# Mutating a minibinder against a Tissierellia cytidylyltransferase

The target is 2-C-methyl-D-erythritol 4-phosphate cytidylyltransferase from Tissierellia.

Target sequence: MTNKISVIITAAGSSSRMKSNINKLFLKVDENDTVIEKTLKAFIGFDNIVEIILVTKKEFFDKFLKIKKSLPLNIKLVEGGNSREVSTFNGLLAVCEQSQYVLCHDGARPLVSKDNILKVINELSNFDAVITAVKAKDTMKLVTEKNEVIKTLDRRFLYNVQTPQAFKKELILKAYKKYFENSFFVTDDSSVVEDFTKVIKVVEGDYSNIKVTTQEDIVYIREILKRGAI

Starting binder sequence: MTYKELVLEALRKRGMSEETLEFLKNEENMEKVFAQGGVEYTFLNMFGDLGLEEGSPEYQKAKKEMAEFAKKAKEKLKKQ

The two are predicted to dock like this:
């Protein structure tokens, strides 16, 4: 843990549905915090985190500036682009000189634990790419476009991907430059780097580390926080 | 200095690798980056690192030229 890390928090959308999801970040999850405030507070207290780059739409900058003023974090606002991969790339361009590693996290995941963040950071000592994931609980089927079953997949080796995900800065930059050249569609930051590193290390996350996409997700998060689970 | 030279110099000051700078020197790649949106705000904020004050004639010229480039790049993307 000798190298400095920049955190990239994504709160940008590529469509009108994503504007609705950004508004959910400002909903309260307890008496003190909104979704985004809870997410940001998870990153307080890490000496090797030198900045948080918050990637969002320009129309929300005033709201995020108020939150920035209330937190003991070095938050820098960056305008997102027309897709998830463009927004991450725009964040990467803003990373400060000191940082050799980046940690990407969804602004809509307020229940990430400090233990999870620490484990991801610690694995960067041995790996250039580290992701948070949880084992699949349900049986999974591979199906055709006509909804006909091809086969049952071996669940023992299937994981549901979460964030944080962390990378050596030059690795993820190299991978995203290649994606711009080819115009690929990507689902998460680790899928971009698969062709550029031999190993992507999995850190086991927590099933409660959900991404807020619906009002029901907020109700769930409020219930978890009442129990004092985080 | 052109807006492109300003962008490259600001990124160099942020420790960007020569590989990344060479990627952006390519006009087609710069077009792709601008066409996808959002970078203008980030690049304008970086100009302060070069001592270019907001509101100065040099800043305003670079801002205007960059916006025109971004507009053309976005229009080109729509035709594809």
């Amino acid at each position: 843990m000798t190298n400095k890390i920049s955190v990239i928090i994504t709160a940008a959308g590529s469509s009108s549905r994503m504007k609705s999801n950004i508004n959910k970040l400002f909903l309260k999850v307890d008496e003190n915090d909104t979704v985004i405030e809870k997410t940001l507070k998870a990153f307080i207290g890490f000496d090797n985190i030198v900045e948080i780059i918050l990637v969002t739409k320009k129309e929300f900058f005033d709201k995020f500036l108020k939150i920035k003023k209330s937190l003991p974090l070095n938050i820098k606002l960056v305008e997102g682009g027309n897709s998830r991969e463009v927004s991450t790339f725009n964040g990467l361009l803003a990373v400060c000189e000191q940082s050799q590693y980046v940690l990407c996290h969804d602004g809509a995941r307020p229940l990430v634990s400090k233990d999870n963040i620490l484990k991801v950071i610690n694995e960067l000592s041995n790996f250039d790419a580290v992701i948070t994931a949880v084992k699949a609980k349900d049986t999974m089927k591979l199906v055709t476009e006509k909804n006909e079953v091809i086969k049952t997949l071996d669940r023992r080796f299937l994981y549901n991907v979460q964030t944080p995900q962390a990378f050596k800065k030059e690795l993820i930059l190299k991978a995203y430059k290649k994606y711009f050249e080819n115009s690929f569609f990507v689902t998460d930051d680790s899928s971009v780097v698969e062709d550029f590193t031999k190993v992507i290390k999995v850190v086991e996350g927590d099933y409660s580390n959900i991404k807020v996409t619906t009002q029901e997700d907020i109700v769930y998060i409020r219930e978890i926080l009442k129990r004092g689970a985080i | 200095m052109t807006y492109k030279e300003l962008v490259l110099e600001a990124l160099r000051k942020r420790g960007m690798s020569e590989e990344t700078l060479e990627f952006l020197k390519n006009e087609e790649n710069m077009e792709k980056v601008f066409a996808q949106g959002g970078v203008e705000y980030t690049f304008l904020n970086m100009f302060g690192d070069l001592g270019l004050e907001e509101g100065s004639p040099e800043y305003q010229k670079a801002k205007k030229e960059m916006a025109e480039f971004a507009k053309k790049a976005k229009e080109k993307l729509k035709k594809q």

All structures and mutation effects described here come from computation rather than experiment.

## The loops and helices 2 and 4

How do the binder mutations S17A and G38S affect the predicted favourability of binding?

It drops sharply. Originally, these loop residues only graze the target, S17 at E170 and G38 at E79, G80 and N90. The variant cannot be placed reliably, so contacts cannot assign blame. The starting design remains the template, the best design so far.

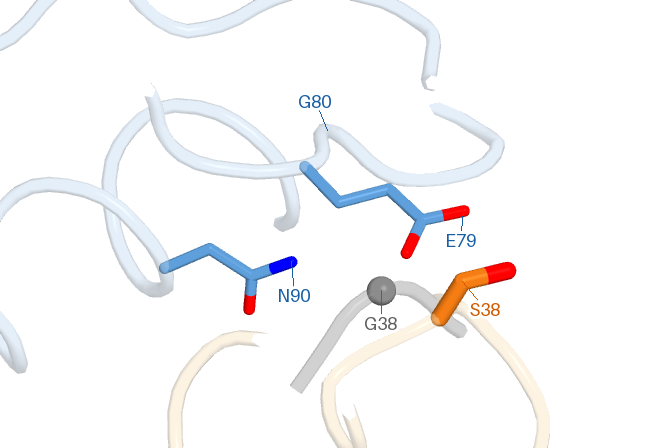
G38S near target E79, G80 and N90, with the old side chain gray, the new one orange and target residues blue. Only one of the repeated predictions is pictured each time, with dashes for its possible hydrogen bonds; the text follows the consensus of the predictions, so the two can differ.

Do E19D and N45Q reduce the binder's predicted affinity?

No, they raise it, and both join the template. In helix 2, the shorter D19 trades a salt bridge with target K177 for a light touch. Position 45, in helix 4, has no stable target contact before or after. These contacts do not explain the gain.

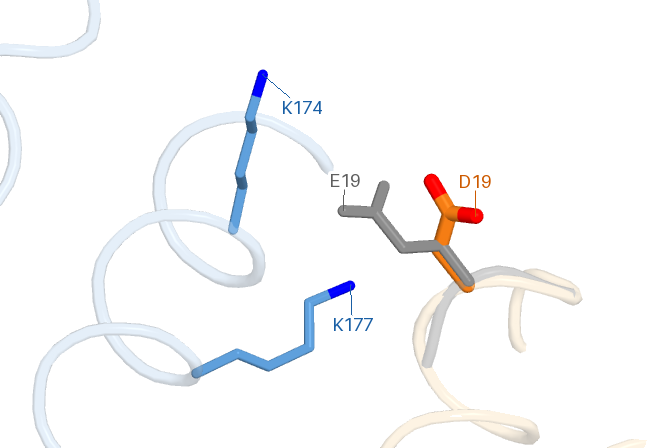
E19D beside target K174 and K177.

How would you describe the modelled impact of T42V on binding?

Negligible, most likely. In helix 4, T42 skims target V78, E79 and A94. Valine replaces its hydroxyl with a methyl and settles against target N90, L93 and A94, while binder Y41, Q45 and M46 also gain contacts. More contacts need not mean a better design, and the template keeps T42.

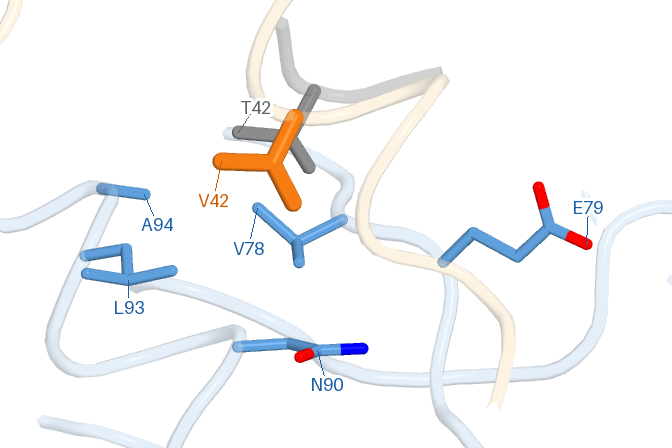
T42V with target V78, E79, N90, L93 and A94.

Is G38Y with M46W predicted to be affinity-enhancing, affinity-reducing or neutral?

Strongly affinity-reducing, so the template stands. Loop residue G38 lies lightly against the target, and M46 in helix 4 rests on target A94. With large aromatic rings at both positions, no dependable binding arrangement emerges. Crowding at either is plausible.

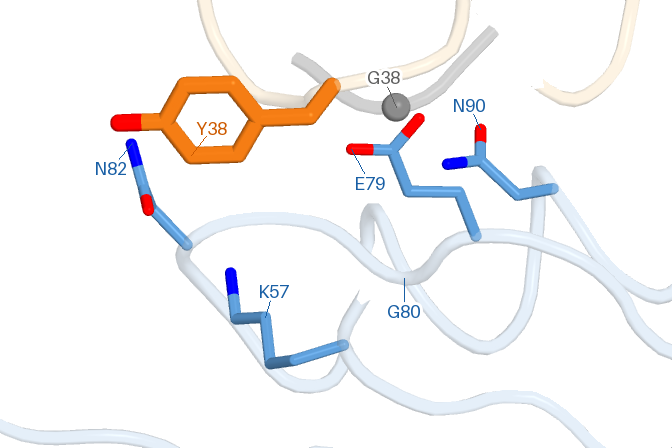
G38Y among target K57, E79, G80, N82 and N90.

## Helices 2 and 3 and the turn into helix 4

Are F23E and A35N bad news for predicted binding?

Yes, very bad, and neither is kept. F23 in helix 2 lies against target K177 and E181, while A35 in helix 3 just reaches target N82. The variant's placement is uncertain. Exchanging a ring for a negative charge near target E181 could cost packing and add repulsion, but A35N may also contribute.

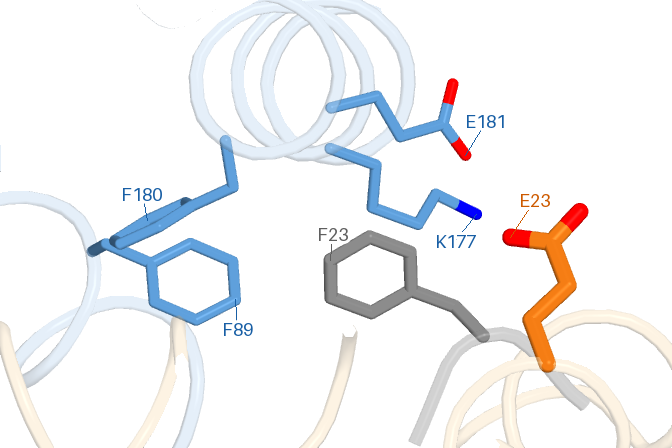
F23E, laid onto the earlier design's pose, with target F89, K177, F180 and E181.

What does G38R alone do to the computed favourability of binding?

It goes down steeply, and glycine stays. Its faint contacts with target E79, G80 and N90 give way to a complex that cannot be modelled with confidence. Although arginine could in principle pair with target E79, this loop seems to need glycine's small size or backbone freedom.

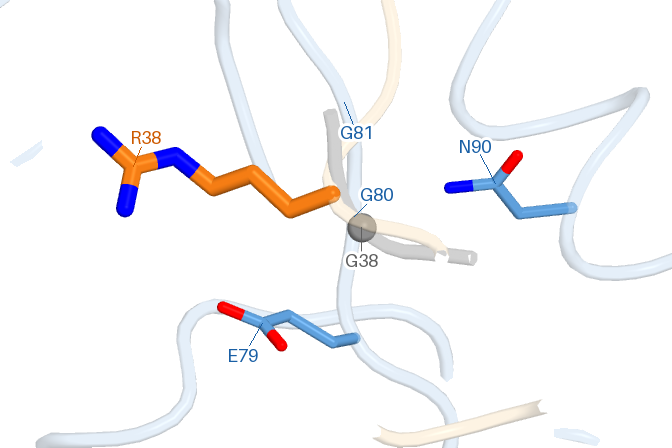
G38R near target E79, G80, G81 and N90.

Do Q36N and V39S lower the expected affinity?

Yes, greatly, and both are discarded. In helix 3, the shorter N36 hydrogen-bonds to target N82 and still meets V86, but no longer reaches target F180. In helix 4, S39 loses valine's slight contact with target L93. Binder S17 also loses a hydrogen bond to target E170. Reduced nonpolar contact may matter, though neither mutation is isolated.

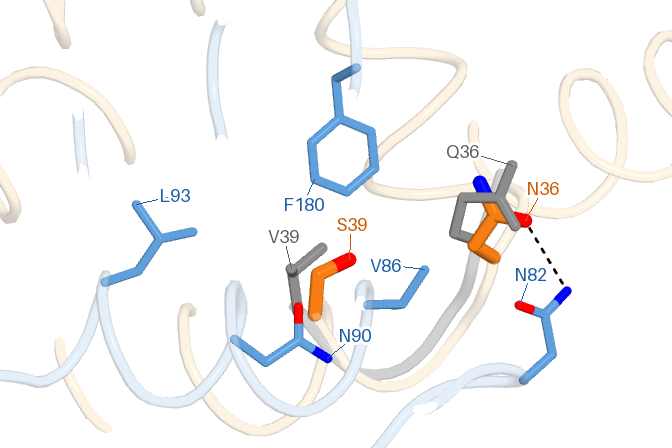
Q36N and V39S with target N82, V86, N90, L93 and F180.

What impact is L24F predicted to have on binding?

A positive one, and F24 enters the template. Leucine at this helix 2 position makes no lasting target contact, whereas phenylalanine reaches target F89 and L93. Binder Y41 and T42 gain packing too, although R14 loses a backbone hydrogen bond with target E97. The ring probably fills a hydrophobic gap that leucine leaves open.

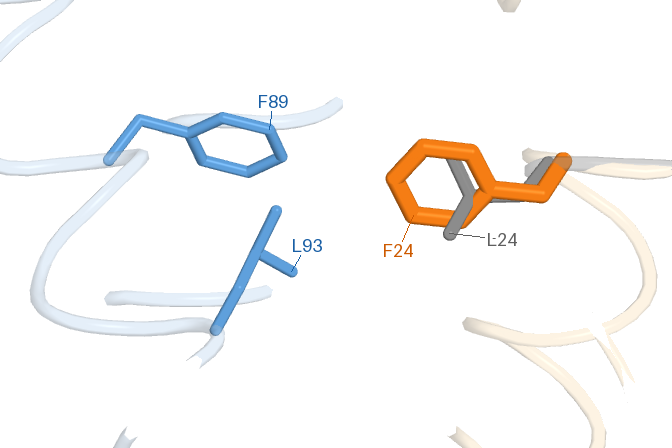
L24F beside target F89 and L93.

How would you categorise the predicted effect of F24L with G37A?

Heavily affinity-reducing, leaving the template unchanged. There, F24 covers target F89 and L93, and the backbone of loop residue G37 hydrogen-bonds to target N90. The variant has no trustworthy placement. It undoes a favourable mutation, so any additional cost of alanine is unknown.

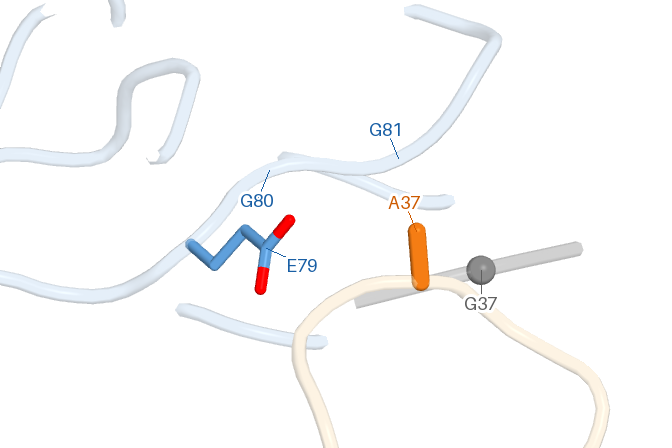
G37A near target E79, G80 and G81.

## Helices 1 and 4 around target A94

Is combining R14K and T42V bad news for modelled binding?

No, it is good news, and both are carried forward. In helix 1, K14 keeps arginine's hydrogen bond to the target A94 backbone and adds packing there, while still sitting near the like charge of target K76. V42 adds target N90 to threonine's contacts with L93 and A94. T42V was neutral alone, which hints at a role for lysine, but that template lacked F24.

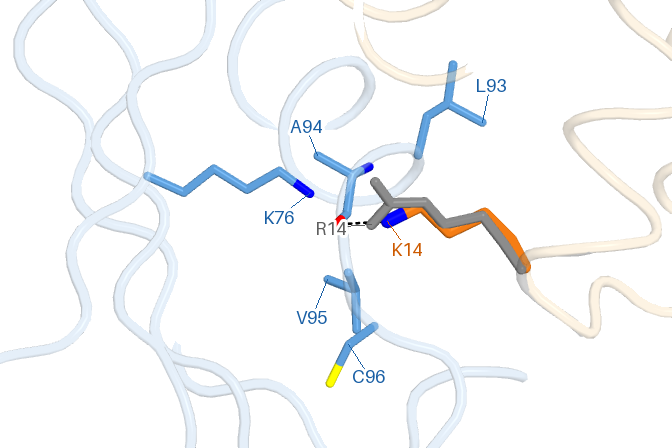
R14K with target K76, L93, A94, V95 and C96.

How does K14I affect the predicted favourability of binding?

It falls a long way, so K14 stays. Isoleucine removes the positive charge near target K76, but loses the hydrogen bond and packing at target A94 and merely brushes L93, V95 and E97. A long side chain that donates a hydrogen bond appears to be worth the nearby repulsion.

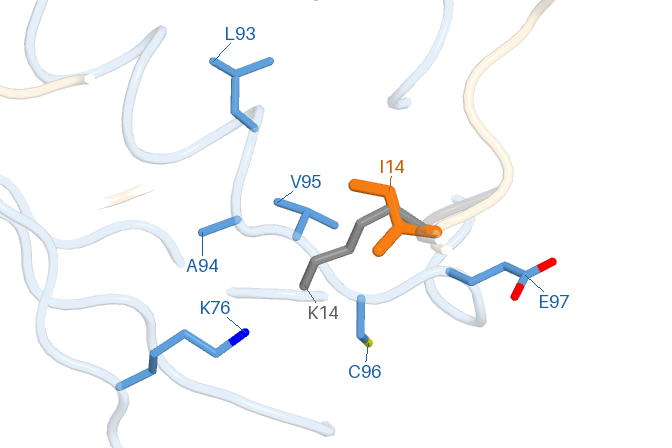
K14I with target K76, L93, A94, V95 and E97.

## Around target F180 and E79

Does F23Y reduce the computed affinity?

Yes, it does, and F23 is retained. Tyrosine keeps the contacts with target K177 and E181 and adds a hydrogen bond to the K177 backbone. However, binder positions 23, 32 and 33 all lose their packing against target F180, and binder K32 loses its hydrogen bond to target E181. The extra hydroxyl seems to unsettle this cluster.

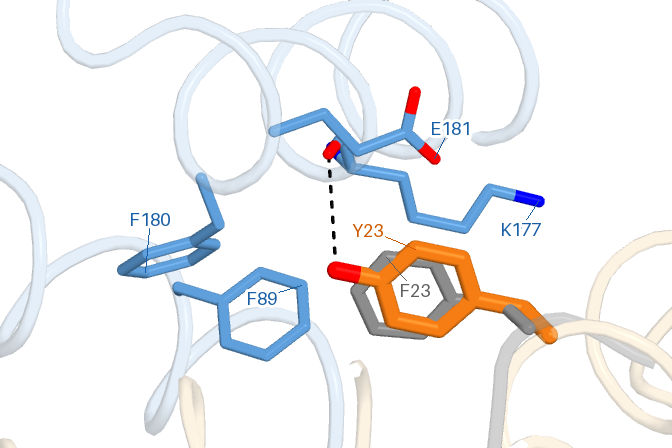
F23Y among target F89, K177, F180 and E181.

How would you describe the expected impact of G38S by itself?

Negative, most likely, so it is not adopted. Serine hydrogen-bonds to and presses against target E79, which glycine hardly touches. Meanwhile, binder G37 loses its hydrogen bond to target N90, and binder K32 and Y41 lose packing with target F180 and V78, respectively. The local gain apparently costs more elsewhere.

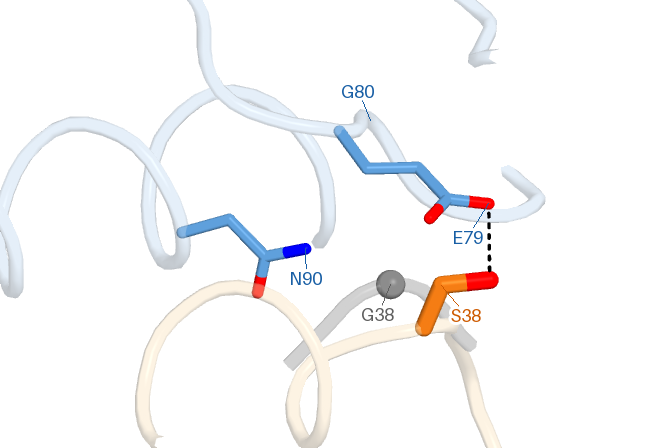
G38S beside target E79, G80 and N90.

Is Q36H with G38D expected to enhance affinity, reduce it or leave it alone?

Reduce it, by a wide margin, and neither is kept. H36 meets target F180 but gives up glutamine's hydrogen bonds with target N82 and packing with N82 and V86. D38 forms a new salt bridge with target K57, yet the same neighbouring contacts vanish as with G38S. Either mutation could be costly.

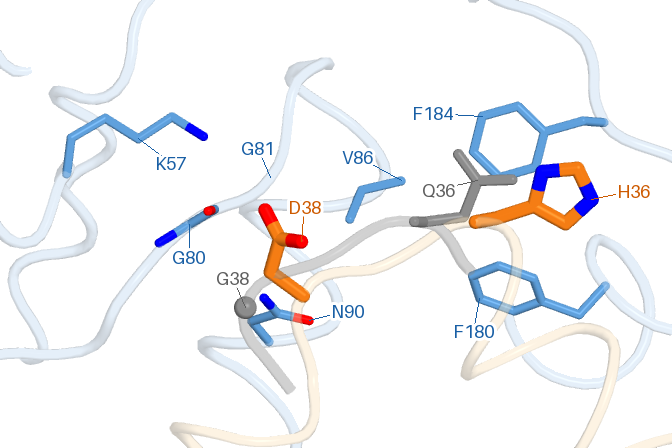
Q36H and G38D with target K57, V86, N90 and F180.

Would G38H be bad news for predicted binding?

Yes, severely so, and the template keeps glycine. Histidine leans on target E79 and binder Q36 gains target F180, but binder K32 and Y41 again lose their packing with target F180 and V78. Every variant replacing G38 fares worse, which suggests a turn with little tolerance for a side chain.

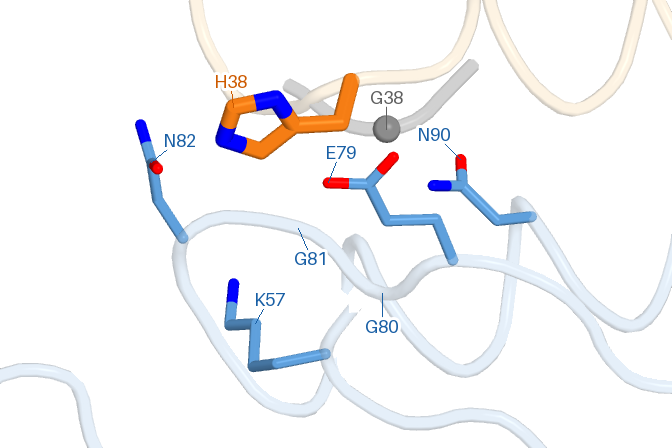
G38H near target K57, E79, G80, N82 and N90.

## Target L93 and the surrounding charges

How does the modelled favourability of binding respond to F24L and V42T?

It drops steeply, so F24 and V42 remain. L24 loses the ring's contacts with target F89 and L93, and T42 retains only target A94 of valine's packing partners. Binder Y41 slips off target V78, and binder Q45 loses a hydrogen bond to the target L77 backbone. Poorer coverage of the hydrophobic patch is a likely cause, though each mutation's share is unclear.

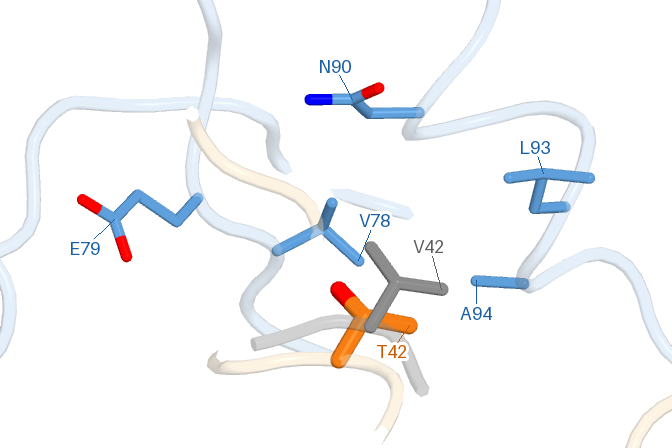
V42T with target V78, E79, N90, L93 and A94.

Does D19E weaken the predicted affinity?

No, it leaves it about as is, and D19 stays. In this template, aspartate forms a salt bridge with target K177, and glutamate keeps it while adding packing. Either acid seems adequate, hinting that N45Q drove the earlier paired gain, although N45Q is never tested alone.

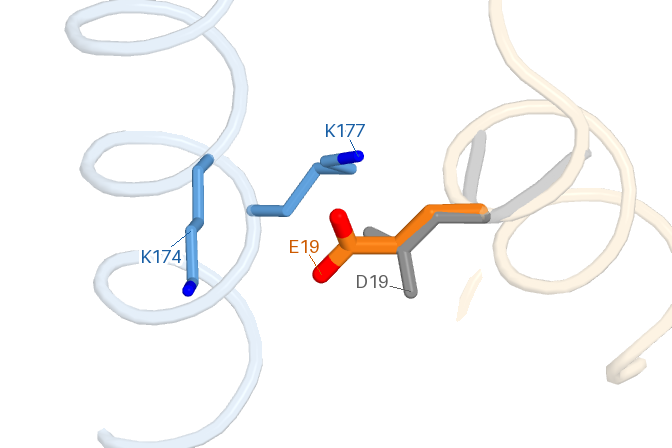
D19E beside target K174 and K177.

What is the computed impact of L11R and K14R on binding?

Strongly negative, and neither helix 1 mutation is kept. Position 11 only skims target L93 either way. R14 stays near target K76 but loses lysine's hydrogen bond and packing at A94, and binder Y41 loses target K58. Arginine made that hydrogen bond in earlier templates, so K14R alone may not explain the loss.

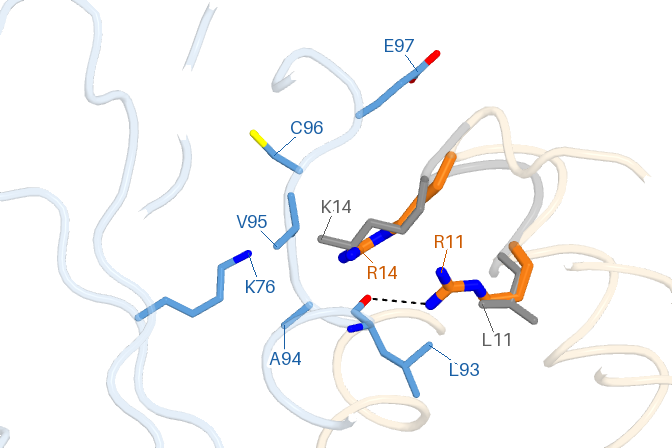
K14R and L11R with target K76, L93, A94 and E97.

## The whole interface

The best design carries R14K, E19D, L24F, T42V and N45Q. It is predicted to bind far better than the starting design, with a confidently modelled interface.

Final binder sequence: MTYKELVLEALRKKGMSEDTLEFFKNEENMEKVFAQGGVEYVFLQMFGDLGLEEGSPEYQKAKKEMAEFAKKAKEKLKKQ

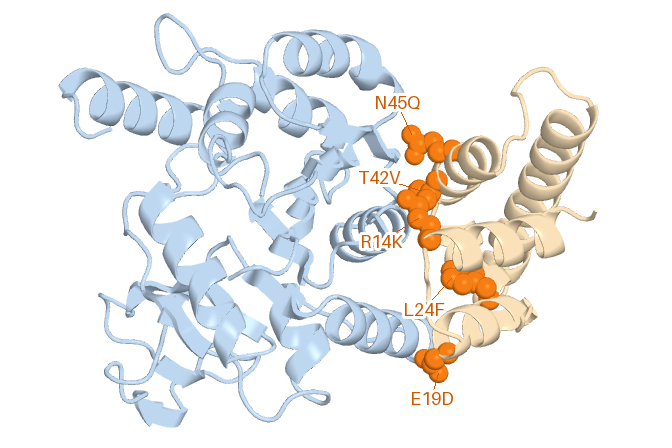
The final complex, with the target pale blue, the binder pale orange and side chains that differ from the start as orange spheres.

The predictions favour hydrophobic cover for target F89, L93 and A94, supplied by binder M16, F24, V33 and V42, with the clearest evidence for phenylalanine at 24. On the flanks, binder F23 rests against target K177, F180 and E181, and binder Y41 against target K58, F61, V78 and E79.

Among polar contacts, they favour lysine at binder position 14 for the target A94 backbone, glutamine at 36 for target N82, and probably glutamine at 45 for the target L77 backbone. Either acid at binder position 19 suits target K177, which also hydrogen-bonds to binder T20.

The predictions argue for keeping binder G38 and, less certainly, G37. They disfavour isoleucine at 14, tyrosine at 23, and new hydrogen bonds or salt bridges that come at the expense of neighbouring packing.